The starting design was a nanobody (VHH) modelled against a DUF4304 domain-containing protein from Bacteroidota.

Target sequence: MDLTFEKRWRNLLKRMEQRFEAPVDLNGLVFLVGVQELGQHARAFKKDEKVNLMHIGICVLLLPYGYYRELGRDADGWPHFERDRELPPLTGKEQERLMKEALLDYFER

Starting nanobody: QLQLVESGGGLVQAGGSMRLSCAASRNIGDYTMGWHRQAPGKQRELVAKIFFFFTEYADSVKGRFTISRDNTKNTVYLQMNSLKVEDTAVYYCAAQLPGSKDTYWGQGTQVTVSS

Backbone model:
Amino acid sequence: MDLTFEKRWRNLLKRMEQRFEAPVDLNGLVFLVGVQELGQHARAFKKDEKVNLMHIGICVLLLPYGYYRELGRDADGWPHFERDRELPPLTGKEQERLMKEALLDYFER
Amino acid sequence: QLQLVESGGGLVQAGGSMRLSCAASRNIGDYTMGWHRQAPGKQRELVAKIFFFFTEYADSVKGRFTISRDNTKNTVYLQMNSLKVEDTAVYYCAAQLPGSKDTYWGQGTQVTVSS
């Protein structure tokens, strides 16, 4: 089941690995979403900023699903979110699947 | 609102292993969950945190400790391996929603590592 999903996922990874000329995994794609949504010029990010970019990425990916809403940006341009609807108690595998589905939707739109 | 209860602490010899559990009173799947510790006379410090599948560790425990969660049981774990005397502390479970300033804390569980 879901052979189309697995093909879409492999194709996304392949496209992103070609684009960045480096291996890309789930965490790397979530980080990339965070960086893209921040929208700043290319720069090095500190450790705490990288953590924040991961959180931003997850929140952004789940916006179309209704779990989060945007609160706007702070003075430094960083977007903020709050939970709008509680997620069901997903297993680790189910969370991974949800994030892959959200990444596919994000990058195919 | 959210209550956190730690368990699994105790006395262990250096080099040994121990697993801490943190039971939450409701669904924690969208919380950033964390373990902090406080040794006598020191400030509370972050040990590990998890948000979805993203994890972060203090440098002093990286490679020895593993945070994990089972959202269907509303439980977060800290697997502690290769324990050292300096790991002796009260360990606290913490929970925070993204965008919130409020952090929920458990009451702590004592971990004592003897030489």

Residues are numbered sequentially along each chain, not by an antibody scheme. The nanobody's CDR2 laid F51 through F54 across target helices bearing L26, M54, H55, I58 and M99, with its E56 against target K47. CDR1 and framework N71 met target R83 and the loop from E86 to L90, while CDR3 contributed mainly L97, also on target R83. All structures and effects described here were predicted computationally, and none was confirmed by experiment.

## Candidate 1

Y31E and P98M replaced residues that only grazed the target, Y31 at target R83 and P98 around target C59 and Y68. Predicted affinity decreased. M98 settled against both of those neighbours, but E31 gained nothing and binder N27 lost its hydrogen bond to target E86, suggesting a cost in CDR1.

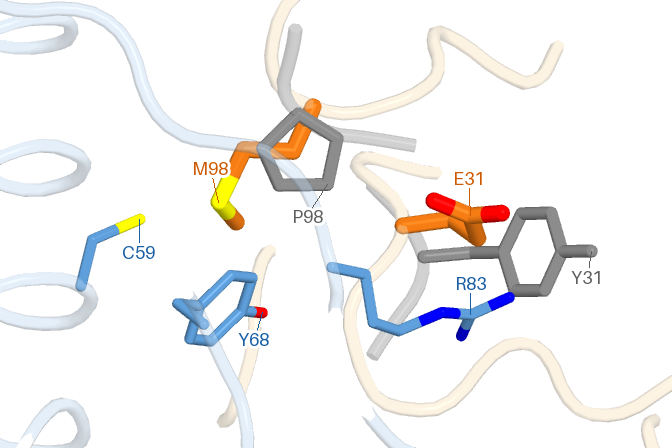
P98M and Y31E, with old side chains in gray, new ones in orange, and target C59, Y68 and R83 in blue. Each close-up shows one of several predicted models, with close polar atoms joined by dashes; the text goes by what most predictions agree on, which may be fewer bonds.

## Candidate 2

G29R altered a CDR1 glycine whose backbone hydrogen-bonded to target Q95. It was predicted to weaken binding greatly. The nanobody could not be placed reliably, so no contacts explained the result; arginine may have been too long for this site.

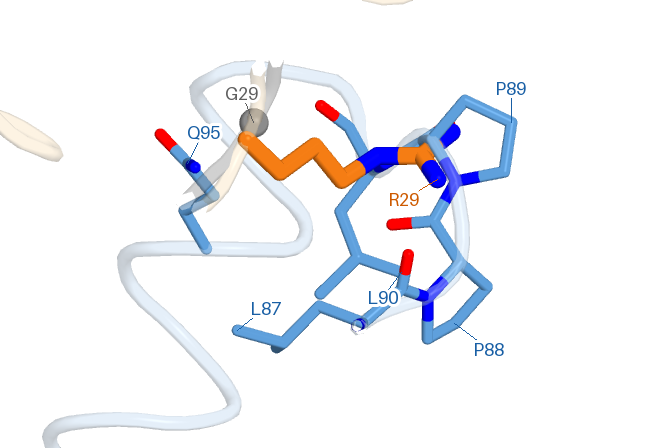
G29R overlaid on the parent's pose, beside target L87 to L90 and Q95.

## Candidate 3

F51V shortened a side chain lying on target H55 and I58, and G99K replaced a CDR3 glycine brushing target F81. Predicted affinity was essentially unchanged. The valine kept only target H55, while K99 reached target W78, so loss and gain may have cancelled. The starting design remained the parent.

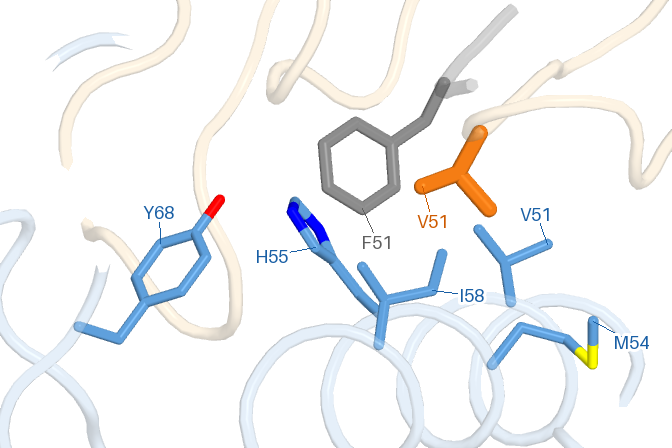
F51V among target M54, H55 and I58.

## Candidate 4

N27K, L97W and P98F came together. Binder N27 had hydrogen-bonded to target E86 and the L87 backbone, L97 had rested on target R83, and P98 had made only glancing contact. The combination was predicted to destabilize the complex. Both aromatics found target surface, but K27 made neither hydrogen bond, a loss the added packing perhaps could not repay.

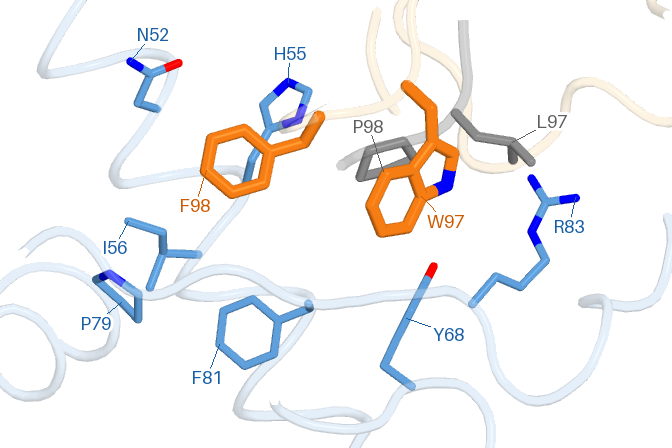
P98F and L97W near target N52, H55, Y68 and R83.

## Candidate 5

G29V added a small branched side chain where glycine had offered only its backbone bond to target Q95. Predicted affinity increased, and this candidate became the parent. V29 kept that bond and nestled against target L87, P89 and L90. This nonpolar loop probably suited a compact hydrophobic group better than a long, charged arginine.

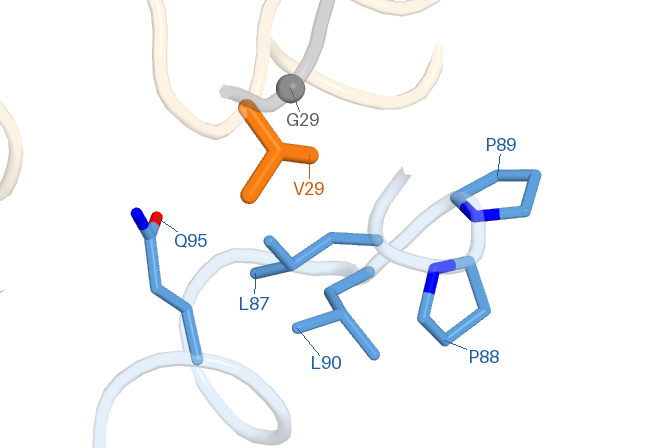
G29V beside target L87, P89, L90 and Q95.

## Candidate 6

T32S changed a threonine now hydrogen-bonded to target H55, and L97Y changed the leucine on target R83. The pair was predicted to weaken binding. S32 made no lasting contact, and Y97 lay on target H55 instead of R83. Either lost interaction could have mattered.

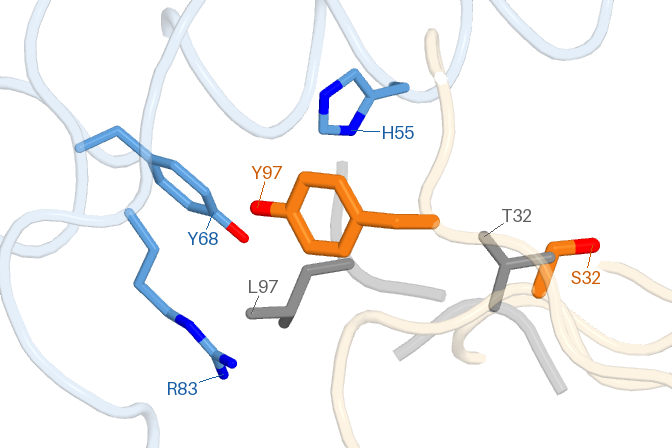
L97Y and T32S with target H55, Y68 and R83.

## Candidate 7

K49L, F54L and E56Y altered CDR2, where K49 had touched target V51, F54 had covered target V51 and M54, and E56 had formed a salt bridge with target K47. Predicted affinity fell sharply. L49 disengaged, L54 retained only target M54, and Y56 lay against target K47 and V51 with no charge to pair. Reduced packing and the missing salt bridge plausibly compounded each other.

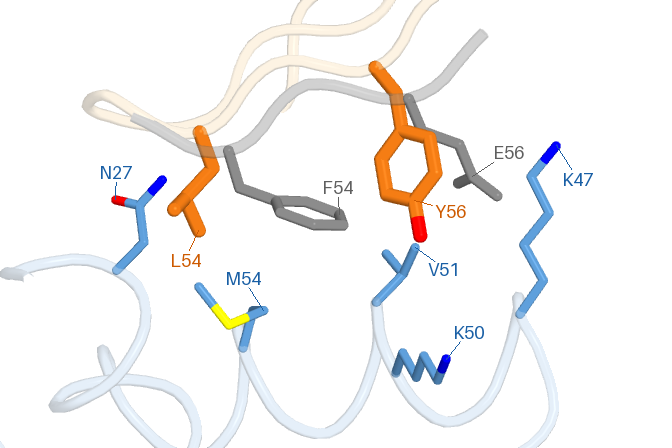
F54L and E56Y near target K47, V51 and M54.

## Candidate 8

V29G removed the valine from the target loop, while F52M replaced a ring contacting target I58, Q95 and M99. Together they were predicted to destabilize the complex. G29 kept only its backbone bond, and M52 missed target M99. Undoing the favorable valine probably explained at least part of the decline.

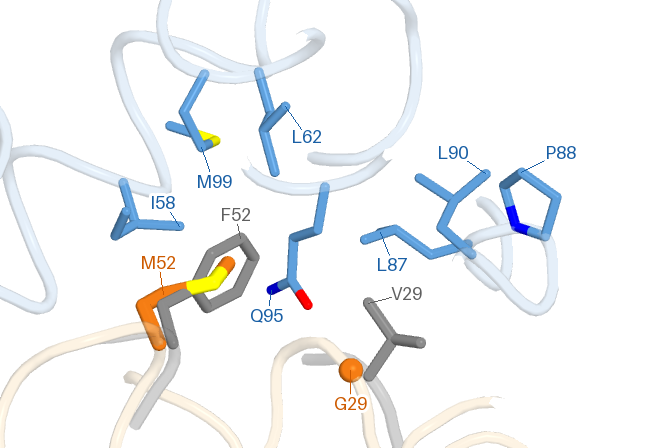
F52M and V29G with target I58, L87, Q95 and M99.

## Candidate 9

F51Y added a hydroxyl to the ring on target H55 and I58, and G99E replaced the glycine near target F81. This pair was predicted to strengthen binding and was carried forward. Y51 preserved the packing and hydrogen-bonded to target H55, while E99 bonded to target H55, H80 and the F81 backbone. The histidines appeared to welcome polar partners, although neither substitution was tested alone.

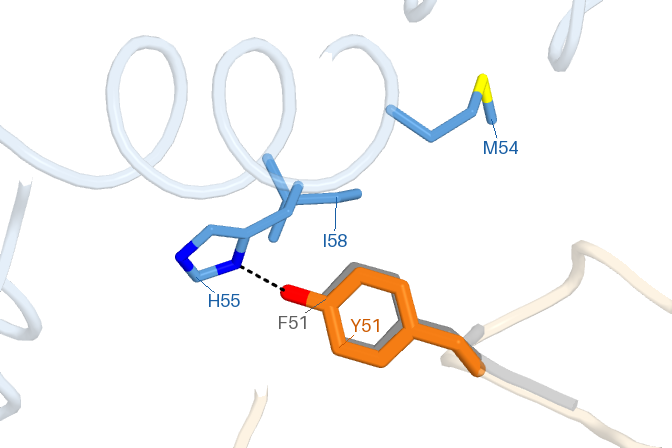
F51Y beside target M54, H55 and I58.

## Candidate 10

N27G removed the side chain bonded to target E86 and L87, and E56D shortened the acid paired with target K47. Predicted affinity dropped. D56 kept the salt bridge but packed less, and G27 scarcely reached the loop, making its lost hydrogen bonds a likely contributor.

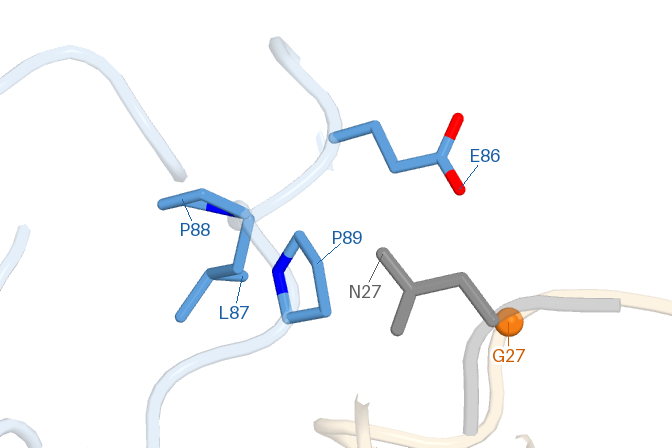
Binder N27G alongside target E86 to P89.

## Candidate 11

F53Y modified a ring on target L26 and M99, while E56G removed the partner of target K47. The substitutions were predicted to weaken binding. Y53 held the same contacts, whereas G56 had no persistent one, pointing tentatively to the lost salt bridge and packing.

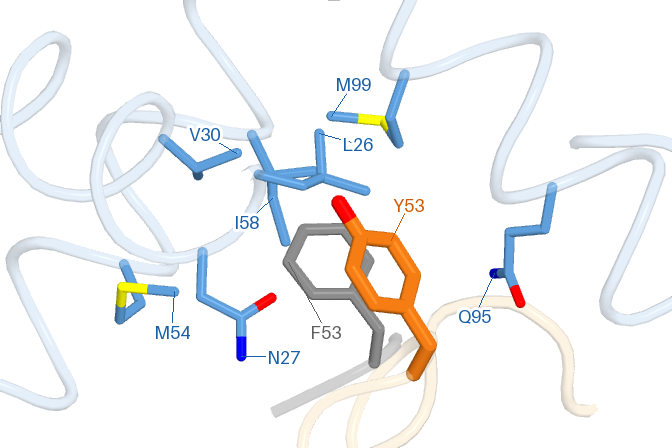
F53Y among target L26, Q95 and M99.

## Candidate 12

Y51Q alone replaced the tyrosine that bonded to target H55 and lay against I58. It was predicted to destabilize the complex severely. Q51 only skimmed those residues, and CDR1 lost hydrogen bonds to target E86 and Y68. A flexible polar group apparently could not stand in for the ring's broad surface.

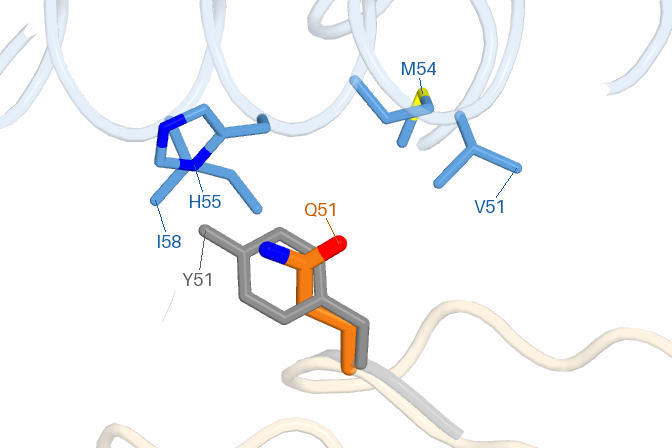
Y51Q near target V51, H55 and I58.

## Candidate 13

R26W, D30E and F53L were combined. Binder R26 had sat near the like-charged target R83, D30 had engaged target Y68, R83 and L87, and F53 had touched target L26 and M99. Predicted affinity rose, giving a new parent. W26 made no stable contact but removed the charge opposition. E30 kept its polar interactions and added packing on target R83. L53 contacted target L26, Q95 and E96, and its backbone bonded to target N27. Any of these could have helped.

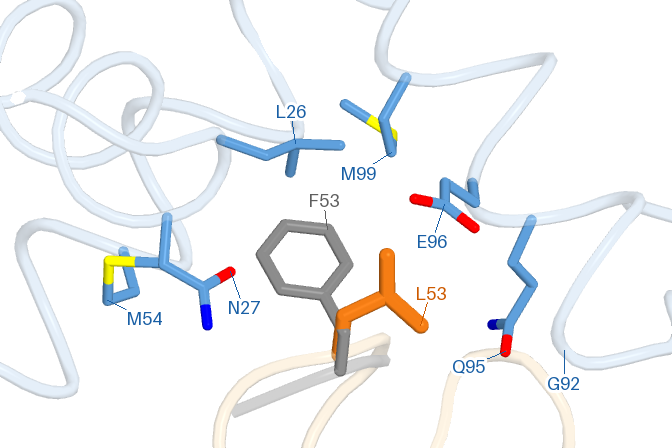
F53L with target L26, N27, Q95 and E96.

## Candidate 14

N27Q, Y51V and F52P changed the asparagine bonded to the target loop and both aromatics on target I58. A large decrease in predicted affinity followed. No trustworthy pose emerged, leaving the cause uncertain; both rings were gone, and proline may have distorted CDR2.

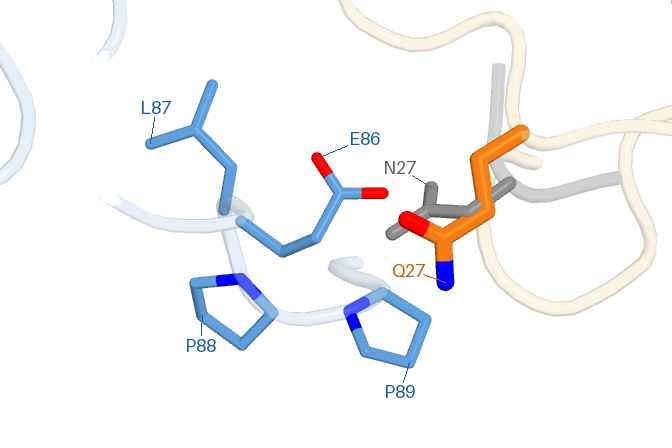
Binder N27Q and target E86 to P89.

## Candidate 15

E30D, E56D and E99N shortened the glutamates facing target R83, K47 and the H55/H80 pair, respectively. The set was predicted to weaken binding. Both aspartates formed salt bridges but lost packing, and N99 exchanged the histidine network for a bond to target N52. Glutamate's reach seemed useful, though the effects could not be separated.

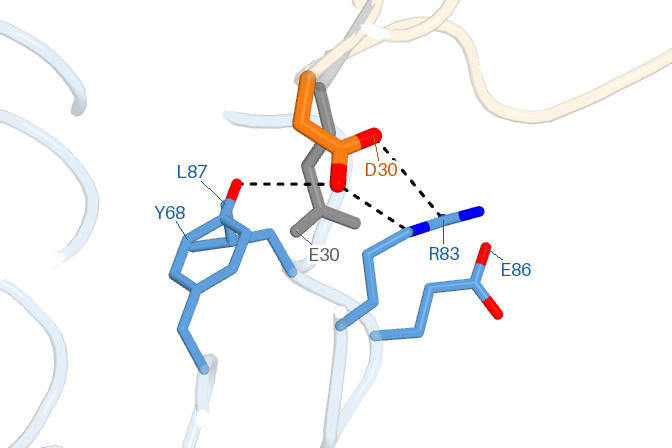
E30D beside target Y68, R83 and L87.

## Candidate 16

L53I altered the leucine on target L26, Q95 and E96, and P98Y replaced a proline now resting on target H55. They were predicted to destabilize the complex markedly. I53 lost target Q95 and the backbone bond to target N27. Y98 bonded to target N52 and lay on H55, where binder E99 no longer packed. Branching near the backbone or crowding in CDR3 may have been responsible.

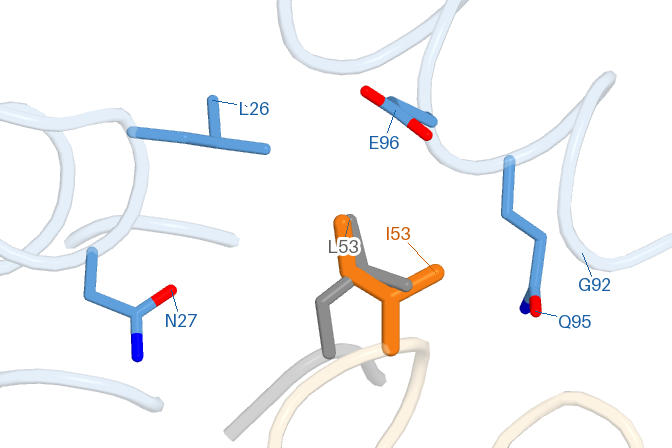
L53I near target L26, N27, Q95 and E96.

## The resulting design

Candidate 13 was the best overall, carrying R26W, G29V, D30E, F51Y, F53L and G99E. Its interface was modelled with confidence, and its predicted affinity far exceeded that of the start.

Final nanobody: QLQLVESGGGLVQAGGSMRLSCAASWNIVEYTMGWHRQAPGKQRELVAKIYFLFTEYADSVKGRFTISRDNTKNTVYLQMNSLKVEDTAVYYCAAQLPESKDTYWGQGTQVTVSS

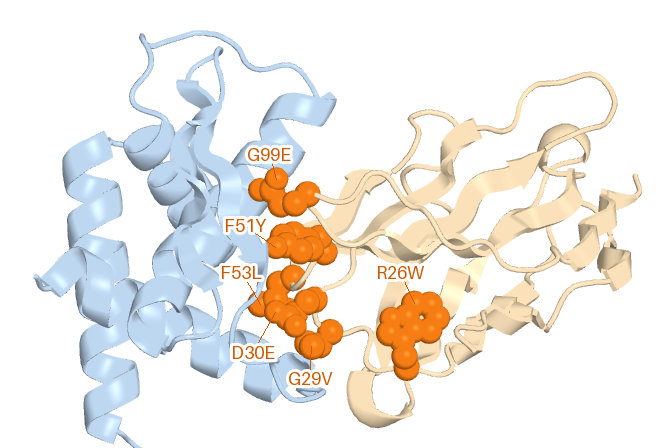
The final complex, with the target in pale blue, the binder in pale orange and substituted side chains as orange spheres.

The predictions favored a hydrophobic CDR2 on the target helices, with binder Y51 and F52 over target I58, L53 against target L26, and F54 on target M54. Along the target's E86 to L90 loop, they favored a hydrogen-bonding asparagine at binder position 27 and a compact valine at 29. Glutamates at binder positions 30, 56 and 99 suited target R83, K47 and H55/H80, respectively.

The clearest things to avoid were arginine at binder position 29 and glutamine in place of the ring at 51. Less certainly, because the substitutions came in groups, the predictions also disfavored shortening the glutamates, replacing binder N27 or F52, and putting bulky side chains at binder positions 97 and 98.